# Substitutions in an antibody against a SWIM-type domain-containing protein

One glutamate stands out on this SWIM-type domain-containing protein from Micromonosporaceae. It lies in an acidic loop near the N-terminus, where a serine, a leucine and a lysine of the starting antibody Fv converge on it. Every structure and binding effect here, however plausible, is computed rather than measured.

Target: MRLSFDPEEPPEDPPAECVSPTVWRLSYRLHRSHQLAVADRCTCGDPFPCSSRRLVERGFLAALGVNTEVGRPGDLLDRLTQEER

Starting Fv: VH: QVQLVESGGGLVQPGGSLRLSCAASGFTFRVNSMSWVRQAPGKGLEWVSAILASGGSTYYADSVKGRFTISRDNSKNTLYLQMNSLRAEDTAVYYCARKRLGQPPGRGFDVWGQGTLVTVSS VL: QSALTQPASVSGSPGQSITISCTGTSSDVGNLNYVSWYQQHPGKAPKLMIYGVSKRPSGVSNRFSGSKSGNTASLTISGLQAGDEADYYCSSYVNIFFPLVFGTGTKVEIK

Structure prediction before any mutation:
């Protein structure tokens, strides 16, 4: 099964294919706090796209059960939890 | 003045190749996601490909996967579509379109070029 | 593969209201969070009329409104004018999958 999505336009609710709804919801909250804002900056204040945009992409893929990086599933959850703000 | 201008269309035989360009002006190109959308004569709109600002991820419609490659050069404010192994069903006007980013989310394609015609015929 | 079906045409008289439907045609359609609508006059590029289901870009008349219910999004044009005669397309992501999908298109005719 080929999973492909636009992490810039994710649904808020975890899709039915989601193996970790918790990781999806954390990734969605991070996605919402790291959007393009005025002066070509991220809403977090960093230049857009900020480093959290890659974490958002990885979070959604992990929530769907797609391996995004070797050996880091627990690390990803911790990073998403710490980056939520 | 925000503007997108496509070029590179033309007549090509089946199996041939063509590269389309889309020149952007009047906005910060690098922070925007871009798409190619095509329209066969007398038909509806068909999304072809996208390249995202965040991380540069690329996406393709199933009808073009393996044959088309989207790319961008942010230093030249230019979007590209490399089309290989062209087929008669690829005949269409090709538009480049900007996906508007920012708040609120879920914005559509707010800026379009005028299109460039690709005709695949023997 | 269009997962979004629109009526081929809709007609109305000047000053009337019409509604164009955009309905998912597969079990994958049911999350229309980012529906957009485009107007296209003959020989011209599409113009964004509605995004995010119901939001209007700056410069688009409030005669255009959008809504959704279940697997169906709707564009309503009130106070029909001659300039509204065009083709209209919806677009959405179908659940979480790329590709982005355009609807089959609706020709609006003023009679």
């Amino acid at each position: 099964m080929r999973l492909s999505f636009d992490p810039e336009e994710p649904p808020e609710d975890p899709p039915a294919e989601c193996v970790s709804p918790t990781v999806w919801r954390l990734s969605y909250r991070l996605h919402r706090s790291h959007q393009l804002a005025v002066a070509d900056r991220c809403t977090c204040g960093d230049p857009f796209p900020c480093s959290s945009r890659r974490l958002v992409e990885r979070g959604f893929l992990a929530a769907l059960g797609v391996n995004t990086e070797v050996g880091r599933p627990g690390d990803l959850l911790d990073r998403l939890t710490q980056e939520e703000r | 003045q925000v503007q997108l201008v496509e070029s590179g269309g033309g007549l090509v035989q089946p199996g041939g190749s063509l590269r389309l360009s889309c020149a952007a002006s009047g906005f910060t190109f690098r922070v925007n996601s871009m798409s190619w959308v095509r329209q066969a004569p007398g038909k509806g709109l068909e999304w072809v490909s996208a390249i995202l600002a965040s991380g540069g991820s690329t996406y393709y419609a199933d009808s073009v996967k393996g044959r088309f490659t989207i790319s961008r050069d942010n230093s030249k404010n230019t979007l590209y579509l490399q089309m290989n192994s062209l087929r008669a069903e690829d005949t269409a006007v090709y538009y480049c379109a900007r996906k508007r980013l920012g708040q609120p989310p879920g914005r559509g394609f707010d800026v379009w070029g005028q299109g460039t015609l690709v005709t695949v015929s023997s | 593969q269009s997962a979004l079906t629109q009526p081929a045409s809709v007609s109305g008289s000047p000053g009337q209201s019409i509604t164009i439907s955009c309905t998912g045609t597969s079990s994958d359609v049911g999350n229309l969070n980012y529906v957009s609508w485009y107007q296209q006059h003959p020989g011209k590029a599409p113009k964004l009329m509605i995004y995010g289901v119901s939001k209007r870009p700056s410069g688009v008349s409030n005669r255009f409104s959008g809504s959704k219910s279940g697997n169906t999004a709707s564009l309503t044009i009130s106070g029909l004018q001659a300039g509204d005669e065009a083709d209209y397309y919806c677009s959405s992501y179908v659940n979480i999958f790329f590709p982005l999908v355009f609807g089959t298109g609706t020709k609006v005719e003023i009679k």

Numbering is sequential along each chain. HC and LC mark heavy- and light-chain residues, and unmarked residues belong to the target. Each trial is compared with the parent, the best design so far.

## HC G56A

Q: Would HC G56A hurt how the antibody sticks to the target?

A: No, it is predicted to help. The CDR-H2 glycine has no lasting contact, whereas alanine rests against R54 on a target helix. Its methyl probably fills a small gap. HC S54 also gains packing on P49, and the substitution is carried forward.

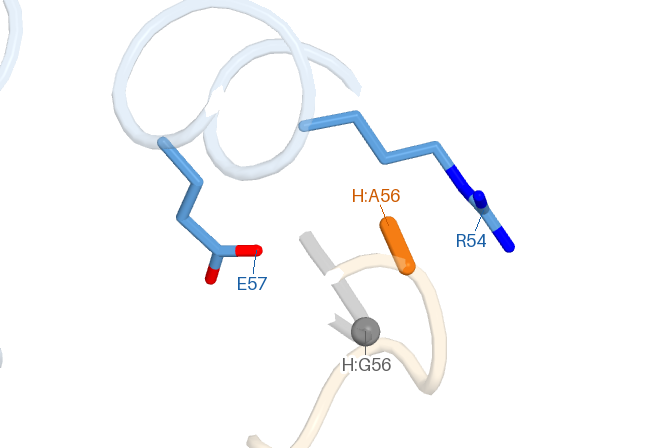
HC G56A near R54 and E57, with the old binder laid onto the new pose, the old side chain gray, the new one orange and target residues blue. Throughout, dashed lines are the polar contacts of just the one model drawn; the text follows the consensus of the predictions, so the two can differ.

## HC R30Y

Q: Suppose HC R30Y is introduced. What happens to binding?

A: Predicted binding drops sharply. The CDR-H1 arginine hydrogen-bonds to the backbone of D40 and F48 and lies against P49. With tyrosine, no reliable pose emerges, perhaps because a rigid ring cannot replace a flexible side chain with several hydrogen-bond donors.

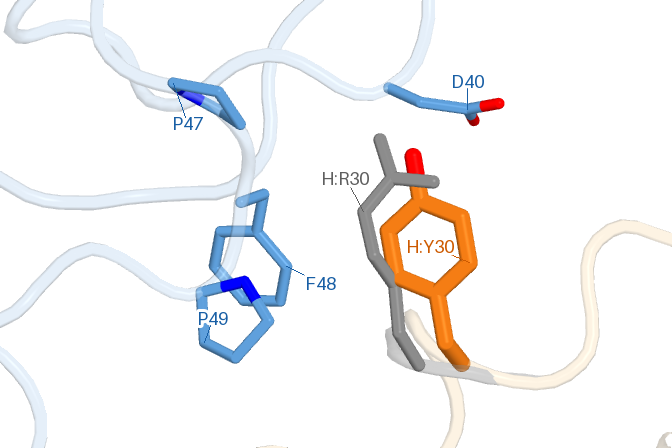
HC R30Y with D40, P47, F48 and P49.

## HC K99F/LC Y93L

Q: Should the HC K99F/LC Y93L variant bind worse than the parent?

A: Yes, far worse by prediction. HC K99 in CDR-H3 forms salt bridges with D6 and E8, while LC Y93 in CDR-L3 lies along S4 through P7. The variant cannot be placed with confidence. Losing a positive charge beside the acidic loop is a plausible cause, but so is losing the ring.

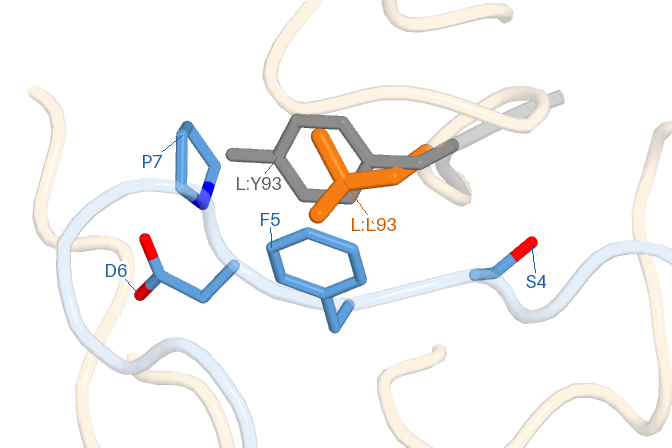
LC Y93L with S4, F5, D6 and P7, the variant laid onto the parent's pose.

## LC I96T

Q: What does LC I96T do to binding?

A: It impairs modelled binding. This CDR-L3 isoleucine touches F5, E17 and L64 and shares a backbone hydrogen bond with target L3. Threonine only grazes that leucine. A smaller, polar side chain seems ill suited to the hydrophobic patch of F5 and L64.

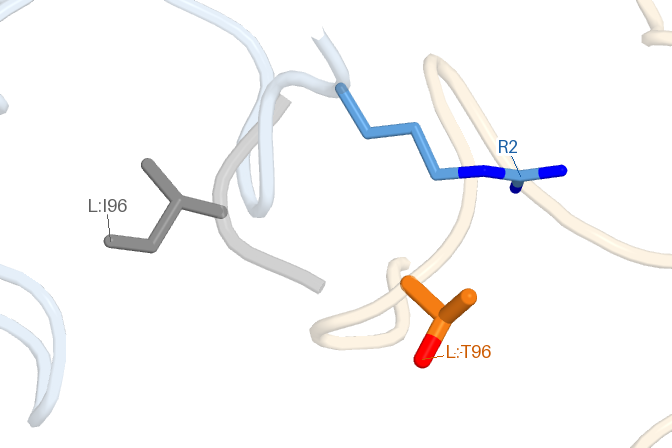
LC I96T near R2, the old binder laid onto the new pose.

## HC S54G/LC I96K

Q: Would HC S54G/LC I96K hurt binding?

A: Yes, it is predicted to hurt. Glycine loses the serine's hydrogen bonds to R54 and E57 and hardly reaches P49. Lysine leaves the hydrophobic patch and just brushes R2 through S4. The pose also shifts, so neither substitution can be blamed alone.

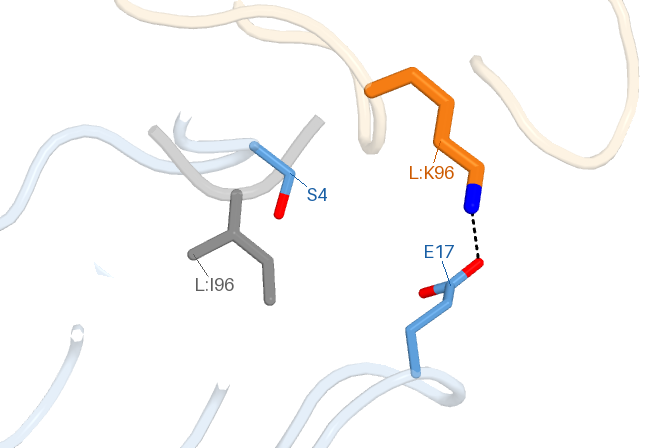
LC I96K with S4 and E17, the old binder laid onto the new pose.

## LC Y93R/I96V

Q: What happens to binding with LC Y93R/I96V?

A: Binding is expected to decrease. Arginine hydrogen-bonds to the F5 backbone and touches D6, but covers less of the loop than tyrosine. Valine keeps F5 and the backbone bond to target L3, yet loses E17 and L64. Reduced packing at either position could be responsible.

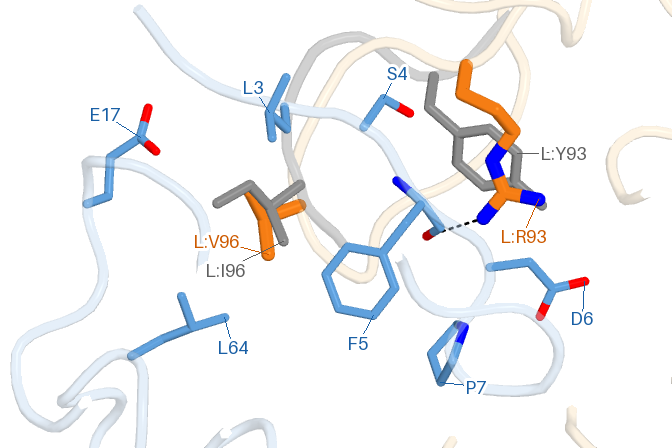
LC Y93R and LC I96V with target L3, S4 through P7, E17 and L64.

## HC L52F/P104Q

Q: Should HC L52F/P104Q bind worse than the parent?

A: No, the prediction is that it binds better. In CDR-H2, phenylalanine keeps the leucine's contacts with E8 and E57 and adds P7, a natural partner for an aromatic ring. In CDR-H3, glutamine skims E9 where proline had no stable contact. Nearby, HC Q103 gains a hydrogen bond to R32 and HC R107 a salt bridge with E8, perhaps because the loop is freer without that proline. The credit cannot be divided, and both substitutions join the parent.

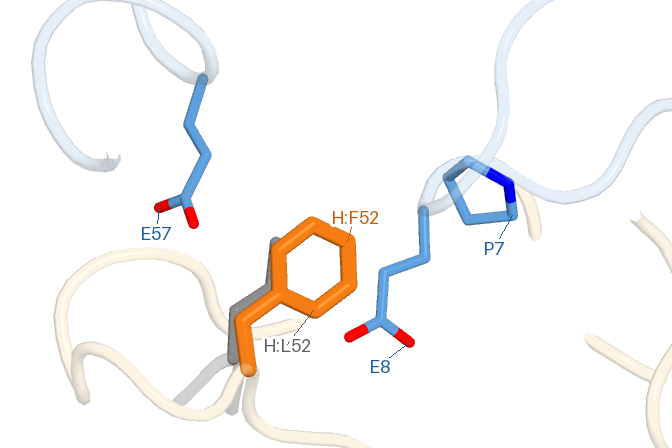
HC L52F with P7, E8 and E57.

## HC G102F

Q: How does HC G102F affect binding?

A: It severely impairs predicted binding. The CDR-H3 glycine only brushes E9, yet phenylalanine leaves no dependable pose. The contacts do not explain this, though the loop may need glycine's small size or flexibility.

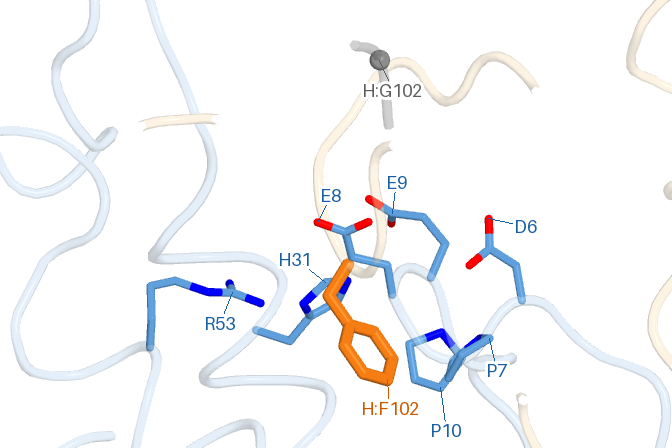
HC G102F with D6 through P10, H31 and R53, the variant laid onto the parent's pose.

## HC T28Y/G106H

Q: Would HC T28Y/G106H weaken the antibody's hold?

A: Yes, a weaker hold is predicted. In CDR-H1, tyrosine lies against A39 and D40 but loses the threonine's hydrogen bond to D40. Histidine keeps the glycine's backbone bond to D6, though neighbouring HC R107 loses its salt bridge with E9. Either loss may outweigh a new salt bridge between HC R30 and D40.

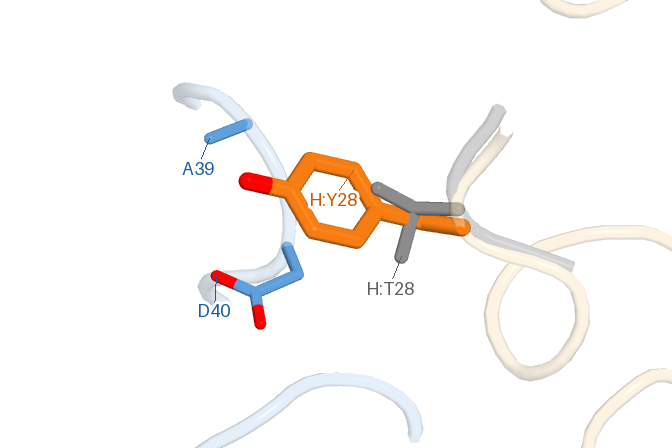
HC T28Y with A39 and D40.

## HC A53L/G102S

Q: If HC A53L/G102S is introduced, what happens to binding?

A: Computed binding falls steeply, and no trustworthy pose is found. The CDR-H2 alanine sits against P49, where leucine may be too bulky. The glycine beside E9 is also replaced again, which could be enough by itself.

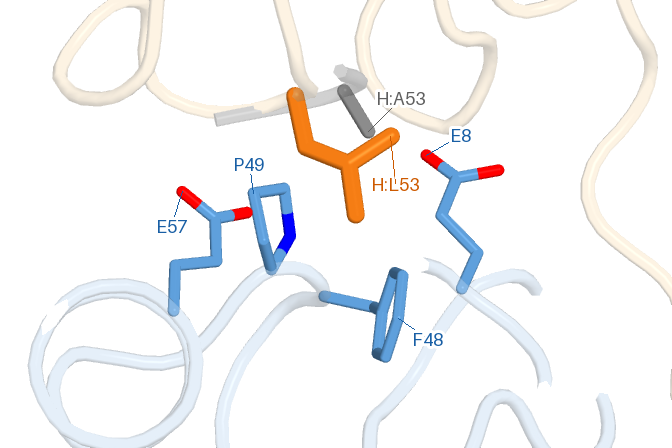
HC A53L with E8, F48, P49 and E57.

## HC Y59H

Q: Is HC Y59H expected to bind worse than the parent?

A: Yes, it should bind worse. The CDR-H2 tyrosine rests on P7, while histidine makes no persistent contact, probably because its smaller ring falls short. The hydrogen bonds from HC S57 to E57 and from HC Q103 to R32 also disappear.

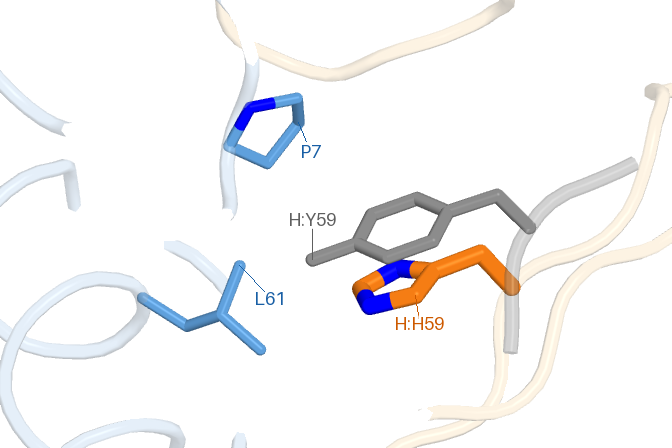
HC Y59H with P7 and L61.

## HC S54I

Q: What does HC S54I do to binding?

A: It greatly impairs modelled binding, leaving the pose unresolved. Serine touches P49 and hydrogen-bonds to E57. Isoleucine has no hydroxyl for that bond and may crowd the charged helix face.

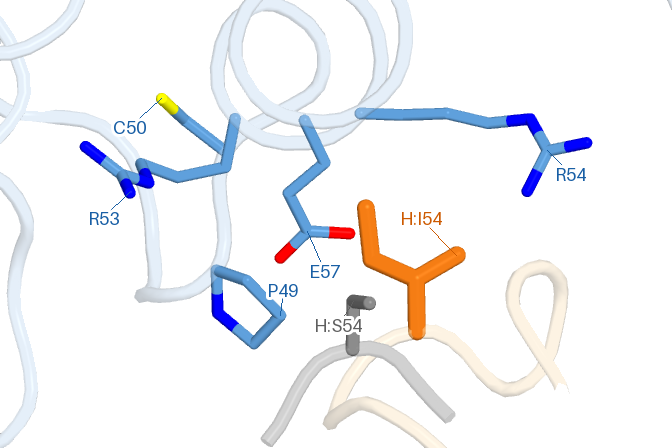
HC S54I with P49, C50, R53, R54 and E57.

## HC S54T

Q: Would HC S54T hurt binding?

A: No, it is predicted to help. Threonine keeps the P49 contact and the hydrogen bond to E57. It adds packing against R53, R54 and E57, and its backbone bonds to R54. Given the glycine and isoleucine results, a hydroxyl with modest bulk seems to fit best. This variant becomes the parent.

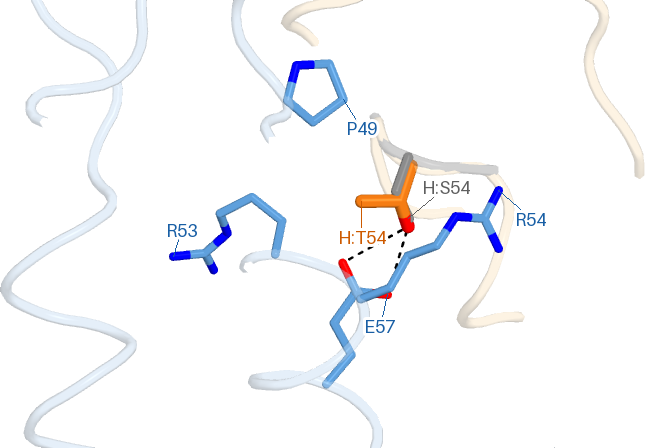
HC S54T with P49, R53, R54 and E57.

## LC S27V

Q: Suppose LC S27V is made. What happens to binding?

A: Predicted binding stays put. At this CDR-L1 position, serine and valine both merely graze R2. LC D28 gains a salt bridge with R2 without evident benefit, and the parent is retained.

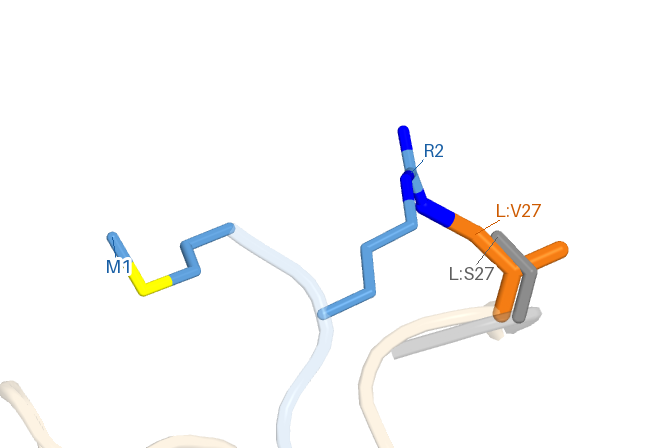
LC S27V with M1 and R2.

## LC V29A

Q: Should LC V29A bind worse than the parent?

A: No, it is expected to bind about the same. The CDR-L1 valine has only a glancing contact with S4, so alanine probably gives up little by losing it. The salt bridge between LC D28 and R2 appears again, and the parent is unchanged.

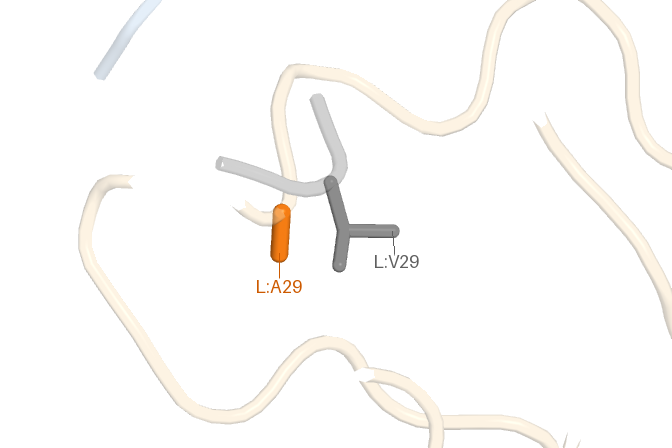
LC V29A, with no target residue close enough to be drawn.

## The final design

The best design carries HC L52F/S54T/G56A/P104Q. It is predicted to bind far better than the starting Fv, with a confidently modelled interface.

Final Fv: VH: QVQLVESGGGLVQPGGSLRLSCAASGFTFRVNSMSWVRQAPGKGLEWVSAIFATGASTYYADSVKGRFTISRDNSKNTLYLQMNSLRAEDTAVYYCARKRLGQQPGRGFDVWGQGTLVTVSS VL: QSALTQPASVSGSPGQSITISCTGTSSDVGNLNYVSWYQQHPGKAPKLMIYGVSKRPSGVSNRFSGSKSGNTASLTISGLQAGDEADYYCSSYVNIFFPLVFGTGTKVEIK

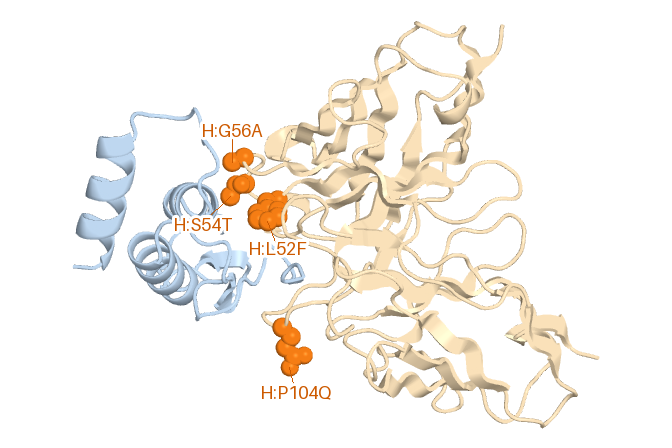
The final complex, with the target pale blue, the binder pale orange and side chains that differ from the start as orange spheres.

## What this target wants from a binder

Around the acidic loop, the predictions favor positive charge from HC K99 and HC R107 facing D6, E8 and E9, and aromatic rings at HC F52, HC Y59 and LC Y93 against P7. The F5 and L64 patch suits a large hydrophobic residue such as LC I96. Some of these preferences rest on paired substitutions and are less certain.

Against the helix bearing R53, R54 and E57, the models prefer small additions: threonine at HC 54 and alanine at HC 56. Near D40 and F48, they favor the hydrogen-bond donors HC T28 and HC R30.

They argue against replacing HC G102 or HC R30 with a ring, putting a bulky hydrophobe at HC 54, or shrinking LC I96 or HC Y59. LC 27 and LC 29, at the rim, appear to tolerate modest changes.